A lysine on one of the target's strands lay in the midst of the starting interface, offering both a positive charge and a long hydrocarbon stem. The target was a DUF3368 domain-containing protein from Methylococcales, possibly a single domain of it, and the binder was a nanobody.

Target sequence: MAKTDHLLIVADAGPLIHLDELSALDVLSDYAAVLVPNAVWLEVQQHRPQALLQINVKLIRQATPIVSDRVKAMAVLYTLHHGEREALELCLTHPLIC

Starting nanobody: QVQLQESGGGLVQAGGSLRLSCAASGSISGANVVGWYRQAPGKQRELVAHSYSDGTLKYADSVKGRFTISRDNAKNTVYLQMNSLKPEDTAVYYCNALFIDYYLSVSEYWGQGTQVTVSS

Folding the sequences together gives this model.
């Protein structure tokens, strides 16, 4: 029987970069996995690629989803960045921990 | 359901090599993460290596450069090549696979373990 474990969806690169700078990224190890939208992944890769290689946190690169019209409308209203749009779409379609 | 079965453990002298295999009863091609953990007597289980579906490989610092994880999806098998073995590598080694489905449900599977003993 499959059971639902807690996942984290990361909306911004800052937390991943800063936690790794503090040698504290492993605080995220309590989650079964950490979903990282592709735009956020690329930003971390550019600024602190070693964060993506930390062994104690399962960072799962999520392929860029097709962004729904609802998320596009919210992005216009709230001036959302690319990574925020992808994270919002994941949260709207999958009501897990965000 | 996926069942995982490790093999290839045994006794080896320091400096030697072993190759562990983990055969899966179901498909592992969809696994987001497959990997190896180890547990020495009286210690907590620790991560040794992970292989991610995007091609990323991660290793514990203590095994980098000596151990290599690989998978063969056609054979439904995950491998751990262990070279330059040290007595501190002595442990029970466990295979692990983690799946995340379309609805973001997590399923995690463990093997029963295989003993690796490295003598000095």
């Amino acid at each position: 029987m499959a059971k639902t474990d807690h996942l984290l969806i990361v909306a911004d690169a800052g937390p991943l970069i800063h936690l790794d700078e503090l040698s504290a990224l492993d605080v995220l190890s309590d989650y079964a996995a950490v979903l990282v939208p592709n735009a956020v992944w690329l930003e971390v890769q550019q600024h602190r690629p070693q964060a993506l290689l930390q062994i104690n946190v399962k960072l799962i690169r999520q392929a860029t989803p097709i962004v729904s019209d609802r998320v596009k409308a919210m992005a216009v209203l709230y001036t959302l960045h690319h990574g925020e749009r992808e994270a919002l779409e994941l949260c709207l379609t999958h009501p897990l921990i965000c | 359901q996926v069942q995982l079965q490790e093999s290839g453990g045994g006794l080896v002298q320091a400096g030697g090599s072993l190759r562990l295999s983990c055969a899966a009863s179901g498909s592992i091609s969809g696994a987001n993460v497959v990997g190896w953990y180890r547990q020495a007597p009286g210690k907590q289980r620790e991560l040794v290596a992970h292989s991610y579906s995007d091609g990323t490989l991660k290793y514990a610092d203590s095994v980098k450069g000596r151990f290599t994880i690989s998978r063969d999806n056609a054979k439904n098998t995950v491998y751990l090549q262990m070279n330059s073995l040290k007595p501190e590598d002595t442990a029970v080694y466990y295979c692990n696979a983690l799946f995340i489905d379309y609805y973001l449900s997590v399923s995690e599977y463990w093997g029963q373990g295989t003993q690796v003993t490295v003598s000095s």

All structures and binding effects here were computed, and only experiments could confirm them. Numbering is sequential along each chain and follows no antibody scheme.

Initially, binder H50, Y52 and L98 rested against that lysine, target K58, while binder E108 formed a salt bridge with it. The nanobody's own K58, in CDR2, hydrogen-bonded to the backbone of a target loop. Every edit was made in the binder, and each variant was compared with the template, the best design up to that point.

## Variant 1: positions 59 and 103

Y59A with Y103H was predicted to improve binding. Position 59 in CDR2 only grazed target I55, and position 103 in CDR3 only grazed target H94, both before and after. These faint contacts did not explain the gain. Both edits entered the template.

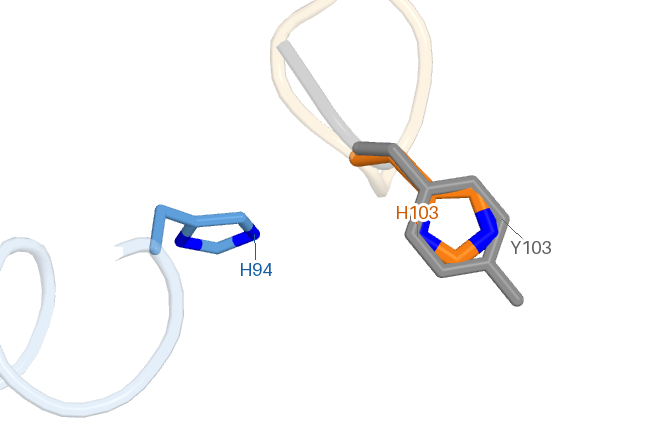
Y103H beside target H94, with the old side chain gray, the new one orange and the target's residues blue. In every panel, a dashed line is a polar contact in that particular model; some don't hold up in repeat predictions, and the text doesn't count them.

## Variant 2: positions 32 and 59

The pairing of N32E and A59Y was computed to be unfavorable. In CDR1, glutamate lay against target I60 as asparagine had, and the restored tyrosine still just brushed target I55. An acid beside a hydrophobic side chain may have been costly, but the reversal at 59 could equally have been responsible. Neither edit was kept.

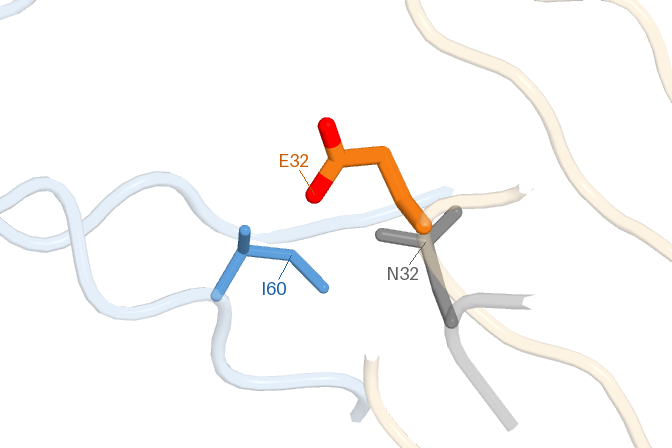
N32E next to target I60.

## Variant 3: positions 52 and 98

Y52D and L98K together were predicted to be severely damaging and were discarded. Binder Y52 had covered target K58 and I60, while L98 had lightly touched target A32 and K58. The variant had no reliable docking position. Plausibly, the short aspartate could not replace the ring's packing, or the new lysine was repelled by the target's.

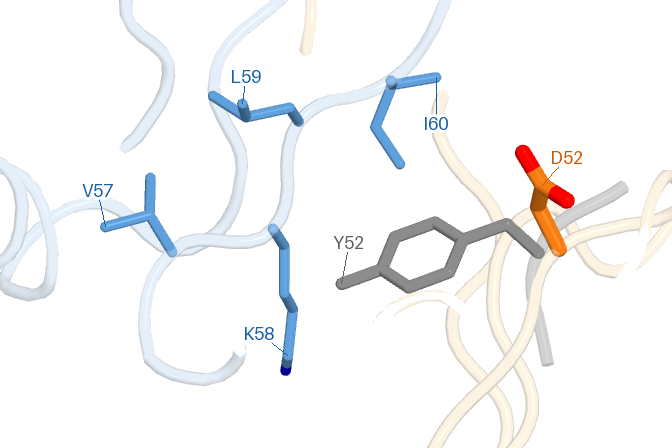
Y52D overlaid on the earlier design's pose, with target V57, K58, L59 and I60.

## Variant 4: positions 33 and 105

V33L plus S105D was predicted to be tolerated, with no clear gain, so the template stood. In CDR1, valine had skimmed target I60, whereas the longer leucine leaned on target K58. Position 105 made no lasting contact as serine or aspartate. A new contact evidently did not guarantee an advantage.

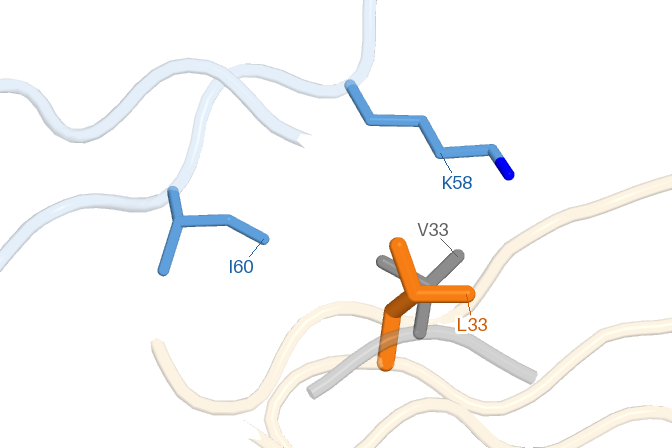
V33L near target K58 and I60.

## Variant 5: positions 50 and 54

Combining H50Y with D54Y was predicted to impair binding sharply. These CDR2 residues had rested on target K58 and R61 respectively, and with the tyrosines no dependable pose emerged. The larger rings may have crowded the interface, and replacing D54 removed a negative charge beside an arginine. The template was retained.

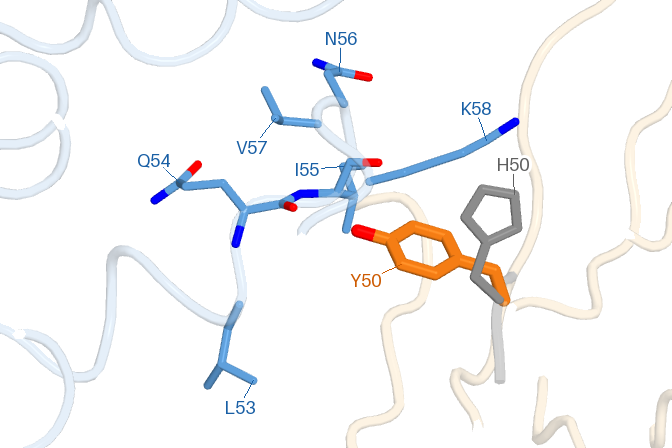
H50Y placed on the earlier design's pose, alongside target L53 through K58.

## Variant 6: positions 32 and 53

N32R with S53D was computed to be favorable. The arginine preserved the packing on target I60 and added hydrogen bonds to target Q62 and the backbone of target R61. Position 53 had no persistent contact either way. Elsewhere, binder V33 settled on target I60 and binder L98 on target A33, although binder K58 lost its bond to the target V57 backbone.

Arginine suited this spot chemically, with a stem for the isoleucine and a tip that donates hydrogen bonds, but it was not tested alone. Both edits were carried forward.

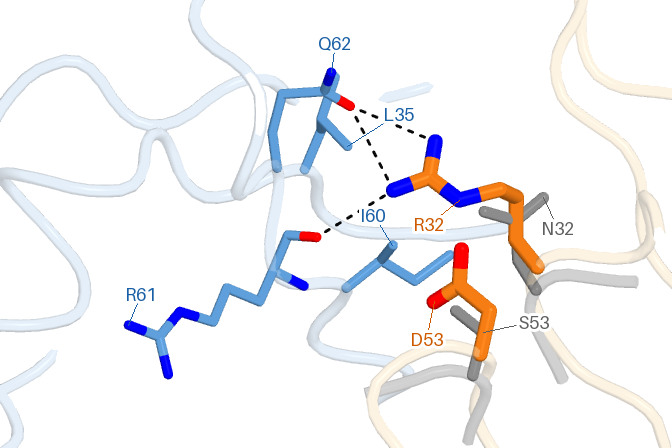
N32R and S53D with target L35, I60, R61 and Q62.

## Variant 7: positions 58 and 108

K58W and E108R were jointly computed to be highly unfavorable and were dropped. Binder K58 had hydrogen-bonded to the backbone of target L52 and Q54 while lying against target L53 and I55. Binder E108 had paired with target K58. No convincing pose remained. Tryptophan probably could not mimic an amine's grip on backbone oxygens, and arginine would have brought like charges together.

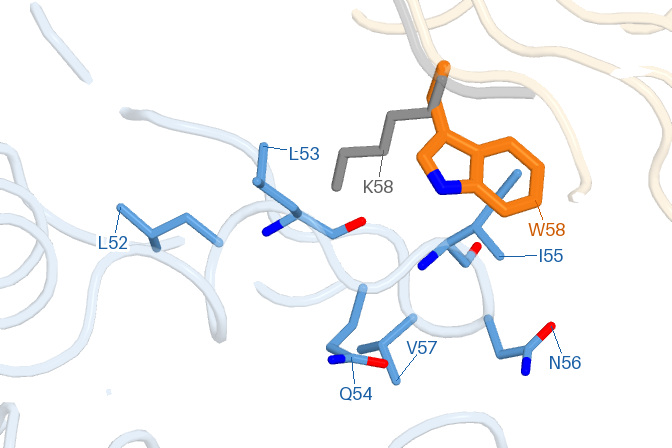
K58W superimposed on the earlier design's pose, beside target L52 through V57.

## Variant 8: positions 52 and 59

Y52W with A59S was predicted to be very damaging, leaving the template as it was. Binder Y52 had lain across target K58 and I60, and A59 had scarcely reached target I55. The variant could not be placed with confidence. An aromatic ring alone may not suffice at 52, although the serine could have contributed to the loss.

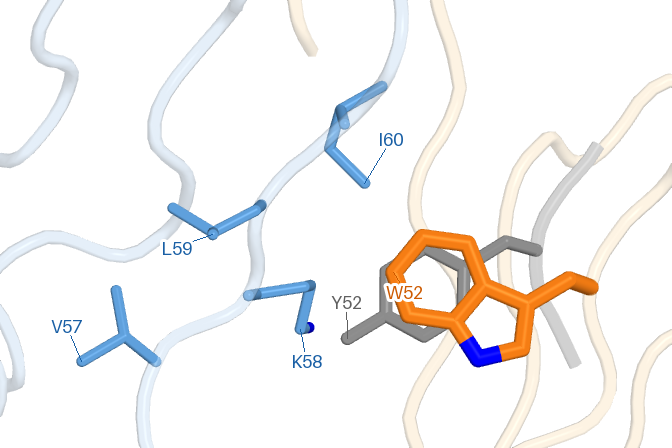
Y52W with target V57, K58, L59 and I60.

## Variant 9: positions 96 and 109

The CDR3 edits N96F and Y109F were predicted to impair binding greatly and were not adopted. Binder N96 had grazed target K58, and Y109 had grazed target M1. The nanobody now docked differently, with F96 against target L22 and F109 lacking a regular partner. Such marginal residues may have mattered by shaping CDR3.

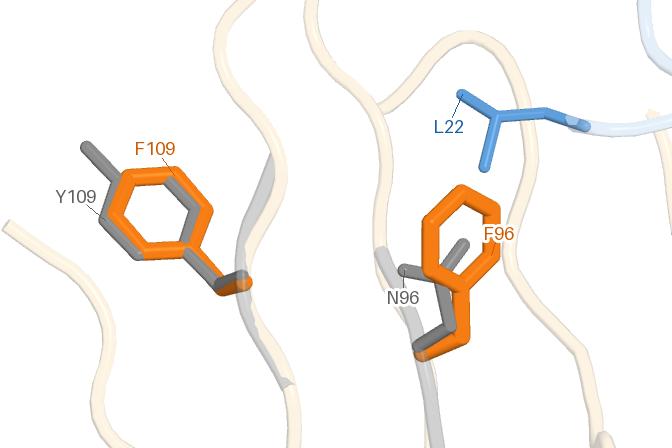
N96F and Y109F near target L22, with the old binder laid onto the new pose.

## Variant 10: positions 32, 33 and 108

Together, R32L, V33Y and E108W were computed to be strongly unfavorable. The template's R32 and V33 had both rested on target I60, and its E108 had bridged to target K58. No trustworthy pose was found. Leucine could not supply arginine's hydrogen bonds, and the new rings may have been too bulky. All three edits were set aside.

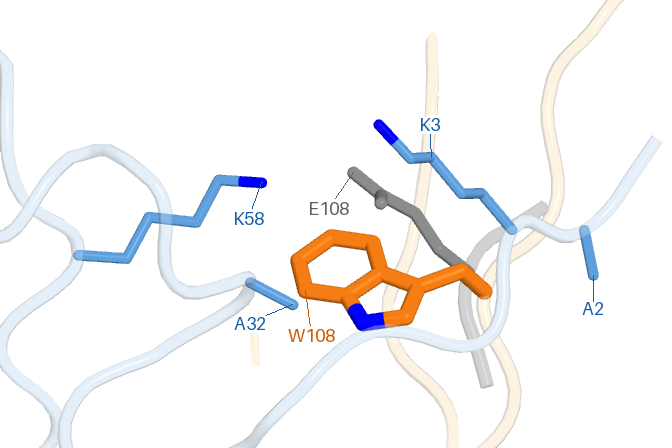
E108W overlaid on the earlier design's pose, with target A2, K3, A32 and K58.

## Variant 11: positions 98, 103 and 105

L98F, H103Y and S105K, all in CDR3, were predicted to be advantageous as a set. Where leucine had lain on target A33, phenylalanine spanned target A32, A33, K58 and I60. Its flat ring plausibly fitted the surface formed by the alanines, the isoleucine and the lysine's stem, though no variant isolated it. Position 103 remained marginal near target H94, and 105 still had no stable partner.

Binder K58 gained packing on target Q54 and recovered its bond to the target V57 backbone, while the backbone of binder Y102 bonded to target H94. The E108 salt bridge disappeared, suggesting it was dispensable here. This variant became the template.

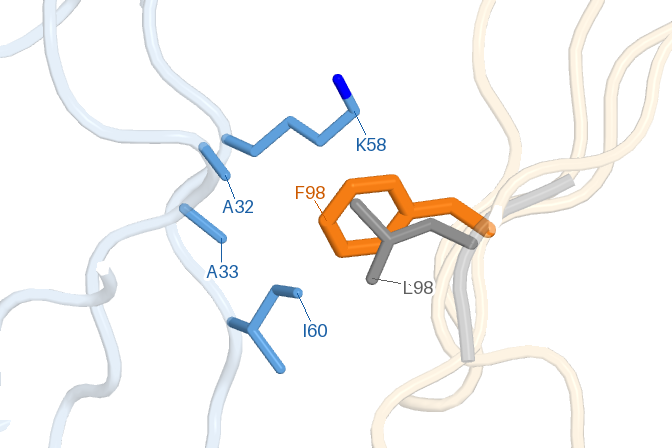
L98F among target A32, A33, K58 and I60.

## Variant 12: positions 52 and 54

Y52E with D54F was predicted to impair binding severely and was rejected. Glutamate gave up the tyrosine's hold on target K58 and I60, only skimming target W41 and L59. Binder D54 had contacted target W41 and R61, but phenylalanine kept just R61. Binder H50 also slipped off target K58. Apparently, an acid near that lysine could not make up for the lost packing.

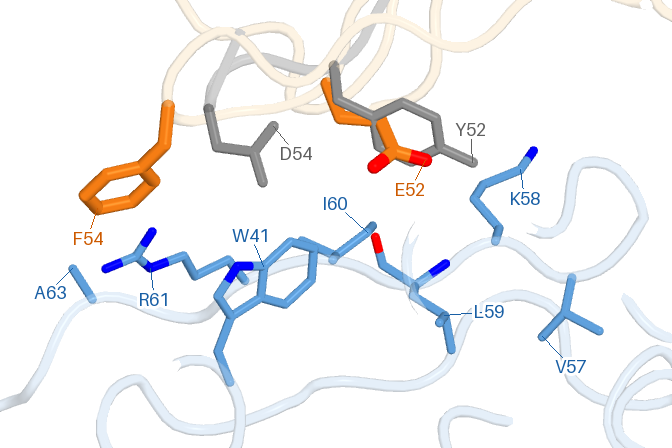
Y52E and D54F with target W41, V57 through R61, and A63.

## Variant 13: positions 52, 103 and 104

The combination of Y52W, Y103L and L104D was computed to be deeply unfavorable, and the template stayed. Binder Y52 had covered target K58 and I60, Y103 had brushed target H94, and L104 had nestled against target L35, H94 and I97. No reliable pose survived. Aspartate likely suited that greasy patch poorly, but Y52W had already appeared in another large predicted loss.

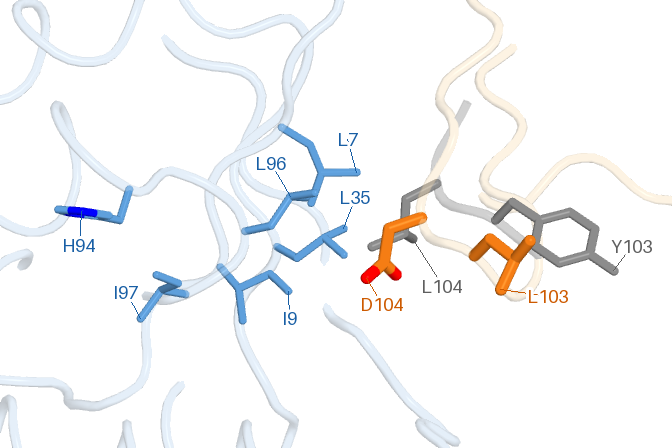
L104D and Y103L near target L7, I9, L35, H94, L96 and I97.

## Variant 14: positions 56 and 102

T56S plus Y102R left predicted binding essentially unchanged and was not kept. Binder T56 had faintly touched target W41, L52 and L53, and the Y102 backbone had bonded to target H94. Neither replacement held a lasting contact, and binder K58 lost its contacts with target Q54 (packing) and V57 (backbone bond). Possibly in compensation, binder I100 gained target L35 as binder L104 shifted from it to target L96.

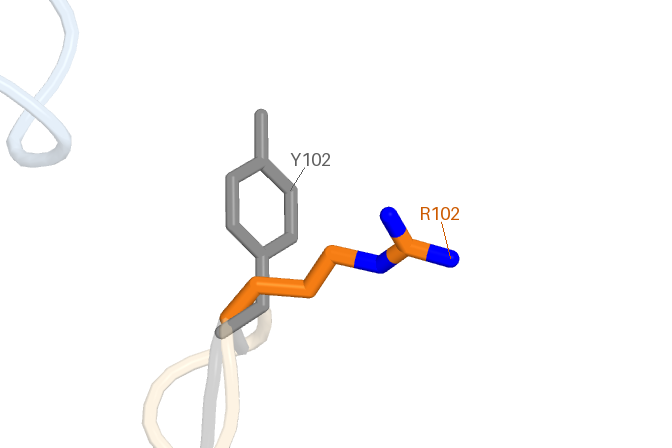
Y102R, with no target residue close enough to be drawn.

## Variant 15: positions 56 and 102

T56S with Y102K was computed to be neutral, so the template remained. Again the light contacts at 56 and the bond to target H94 vanished, and binder K58 loosened in the same way. Binder L104 traded target L35 for target L7. CDR3 seemed able to rearrange over this hydrophobic surface at little cost.

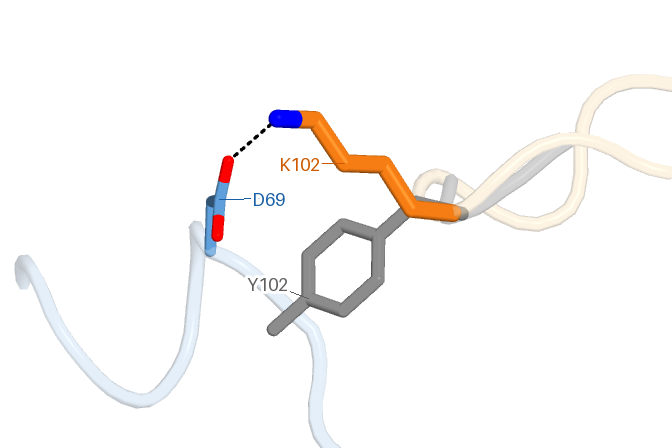
Y102K near target D69.

## Variant 16: positions 50 and 59

H50W and A59F were together predicted to be damaging and were left out. Tryptophan extended the histidine's contact with target K58 to target I55 and V57, while position 59 still only grazed I55. However, binder Y102 lost its bond to target H94, and binder L104 left target I97. Extra bulk in CDR2 may have disturbed the seating of CDR3.

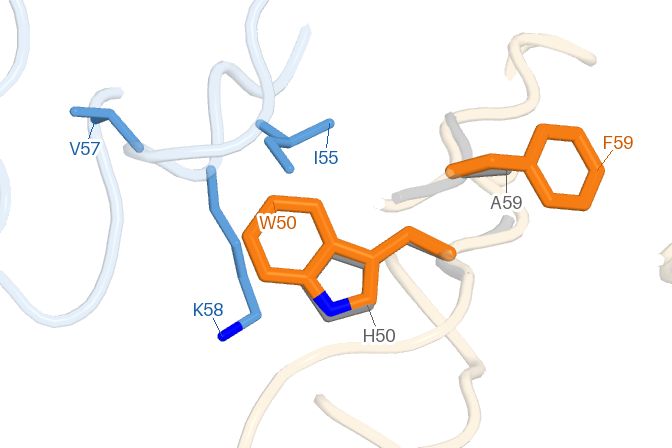
H50W and A59F with target I55, V57 and K58.

## What the predictions favored

Variant 11 was the best design overall, carrying N32R, S53D, Y59A, L98F and S105K. Its predicted binding was far better than that of the start, and its interface was modelled with moderate confidence.

Final nanobody: QVQLQESGGGLVQAGGSLRLSCAASGSISGARVVGWYRQAPGKQRELVAHSYDDGTLKAADSVKGRFTISRDNAKNTVYLQMNSLKPEDTAVYYCNAFFIDYYLKVSEYWGQGTQVTVSS

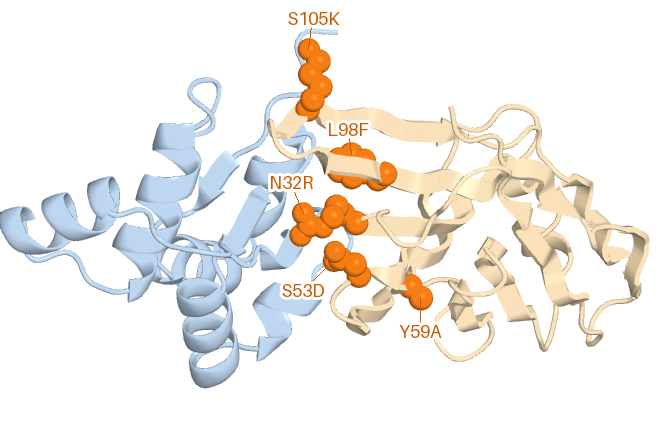
The final complex, with the target pale blue, the binder pale orange and side chains that differ from the start as orange spheres.

Because edits always came in groups, single-position preferences remained inferences. The predictions favored rings around target K58 and I60: histidine at binder position 50, tyrosine at 52 and phenylalanine at 98. They favored a long hydrogen-bond donor at 32 for target R61 and Q62, aspartate at 54 beside target R61, and lysine at 58 for the target's loop backbone. Aliphatic binder residues completed the interface, with V33 on target I60, L47 on target I55, I100 and V106 on target L7, and L104 on target L35 and I97. Positions 56, 102 and 105 appeared more permissive.

The predictions argued against replacing binder Y52, enlarging positions 50, 54, 58 or 59, putting charge at 98 or 104, and introducing changes around the base of CDR3 at 96, 108 or 109.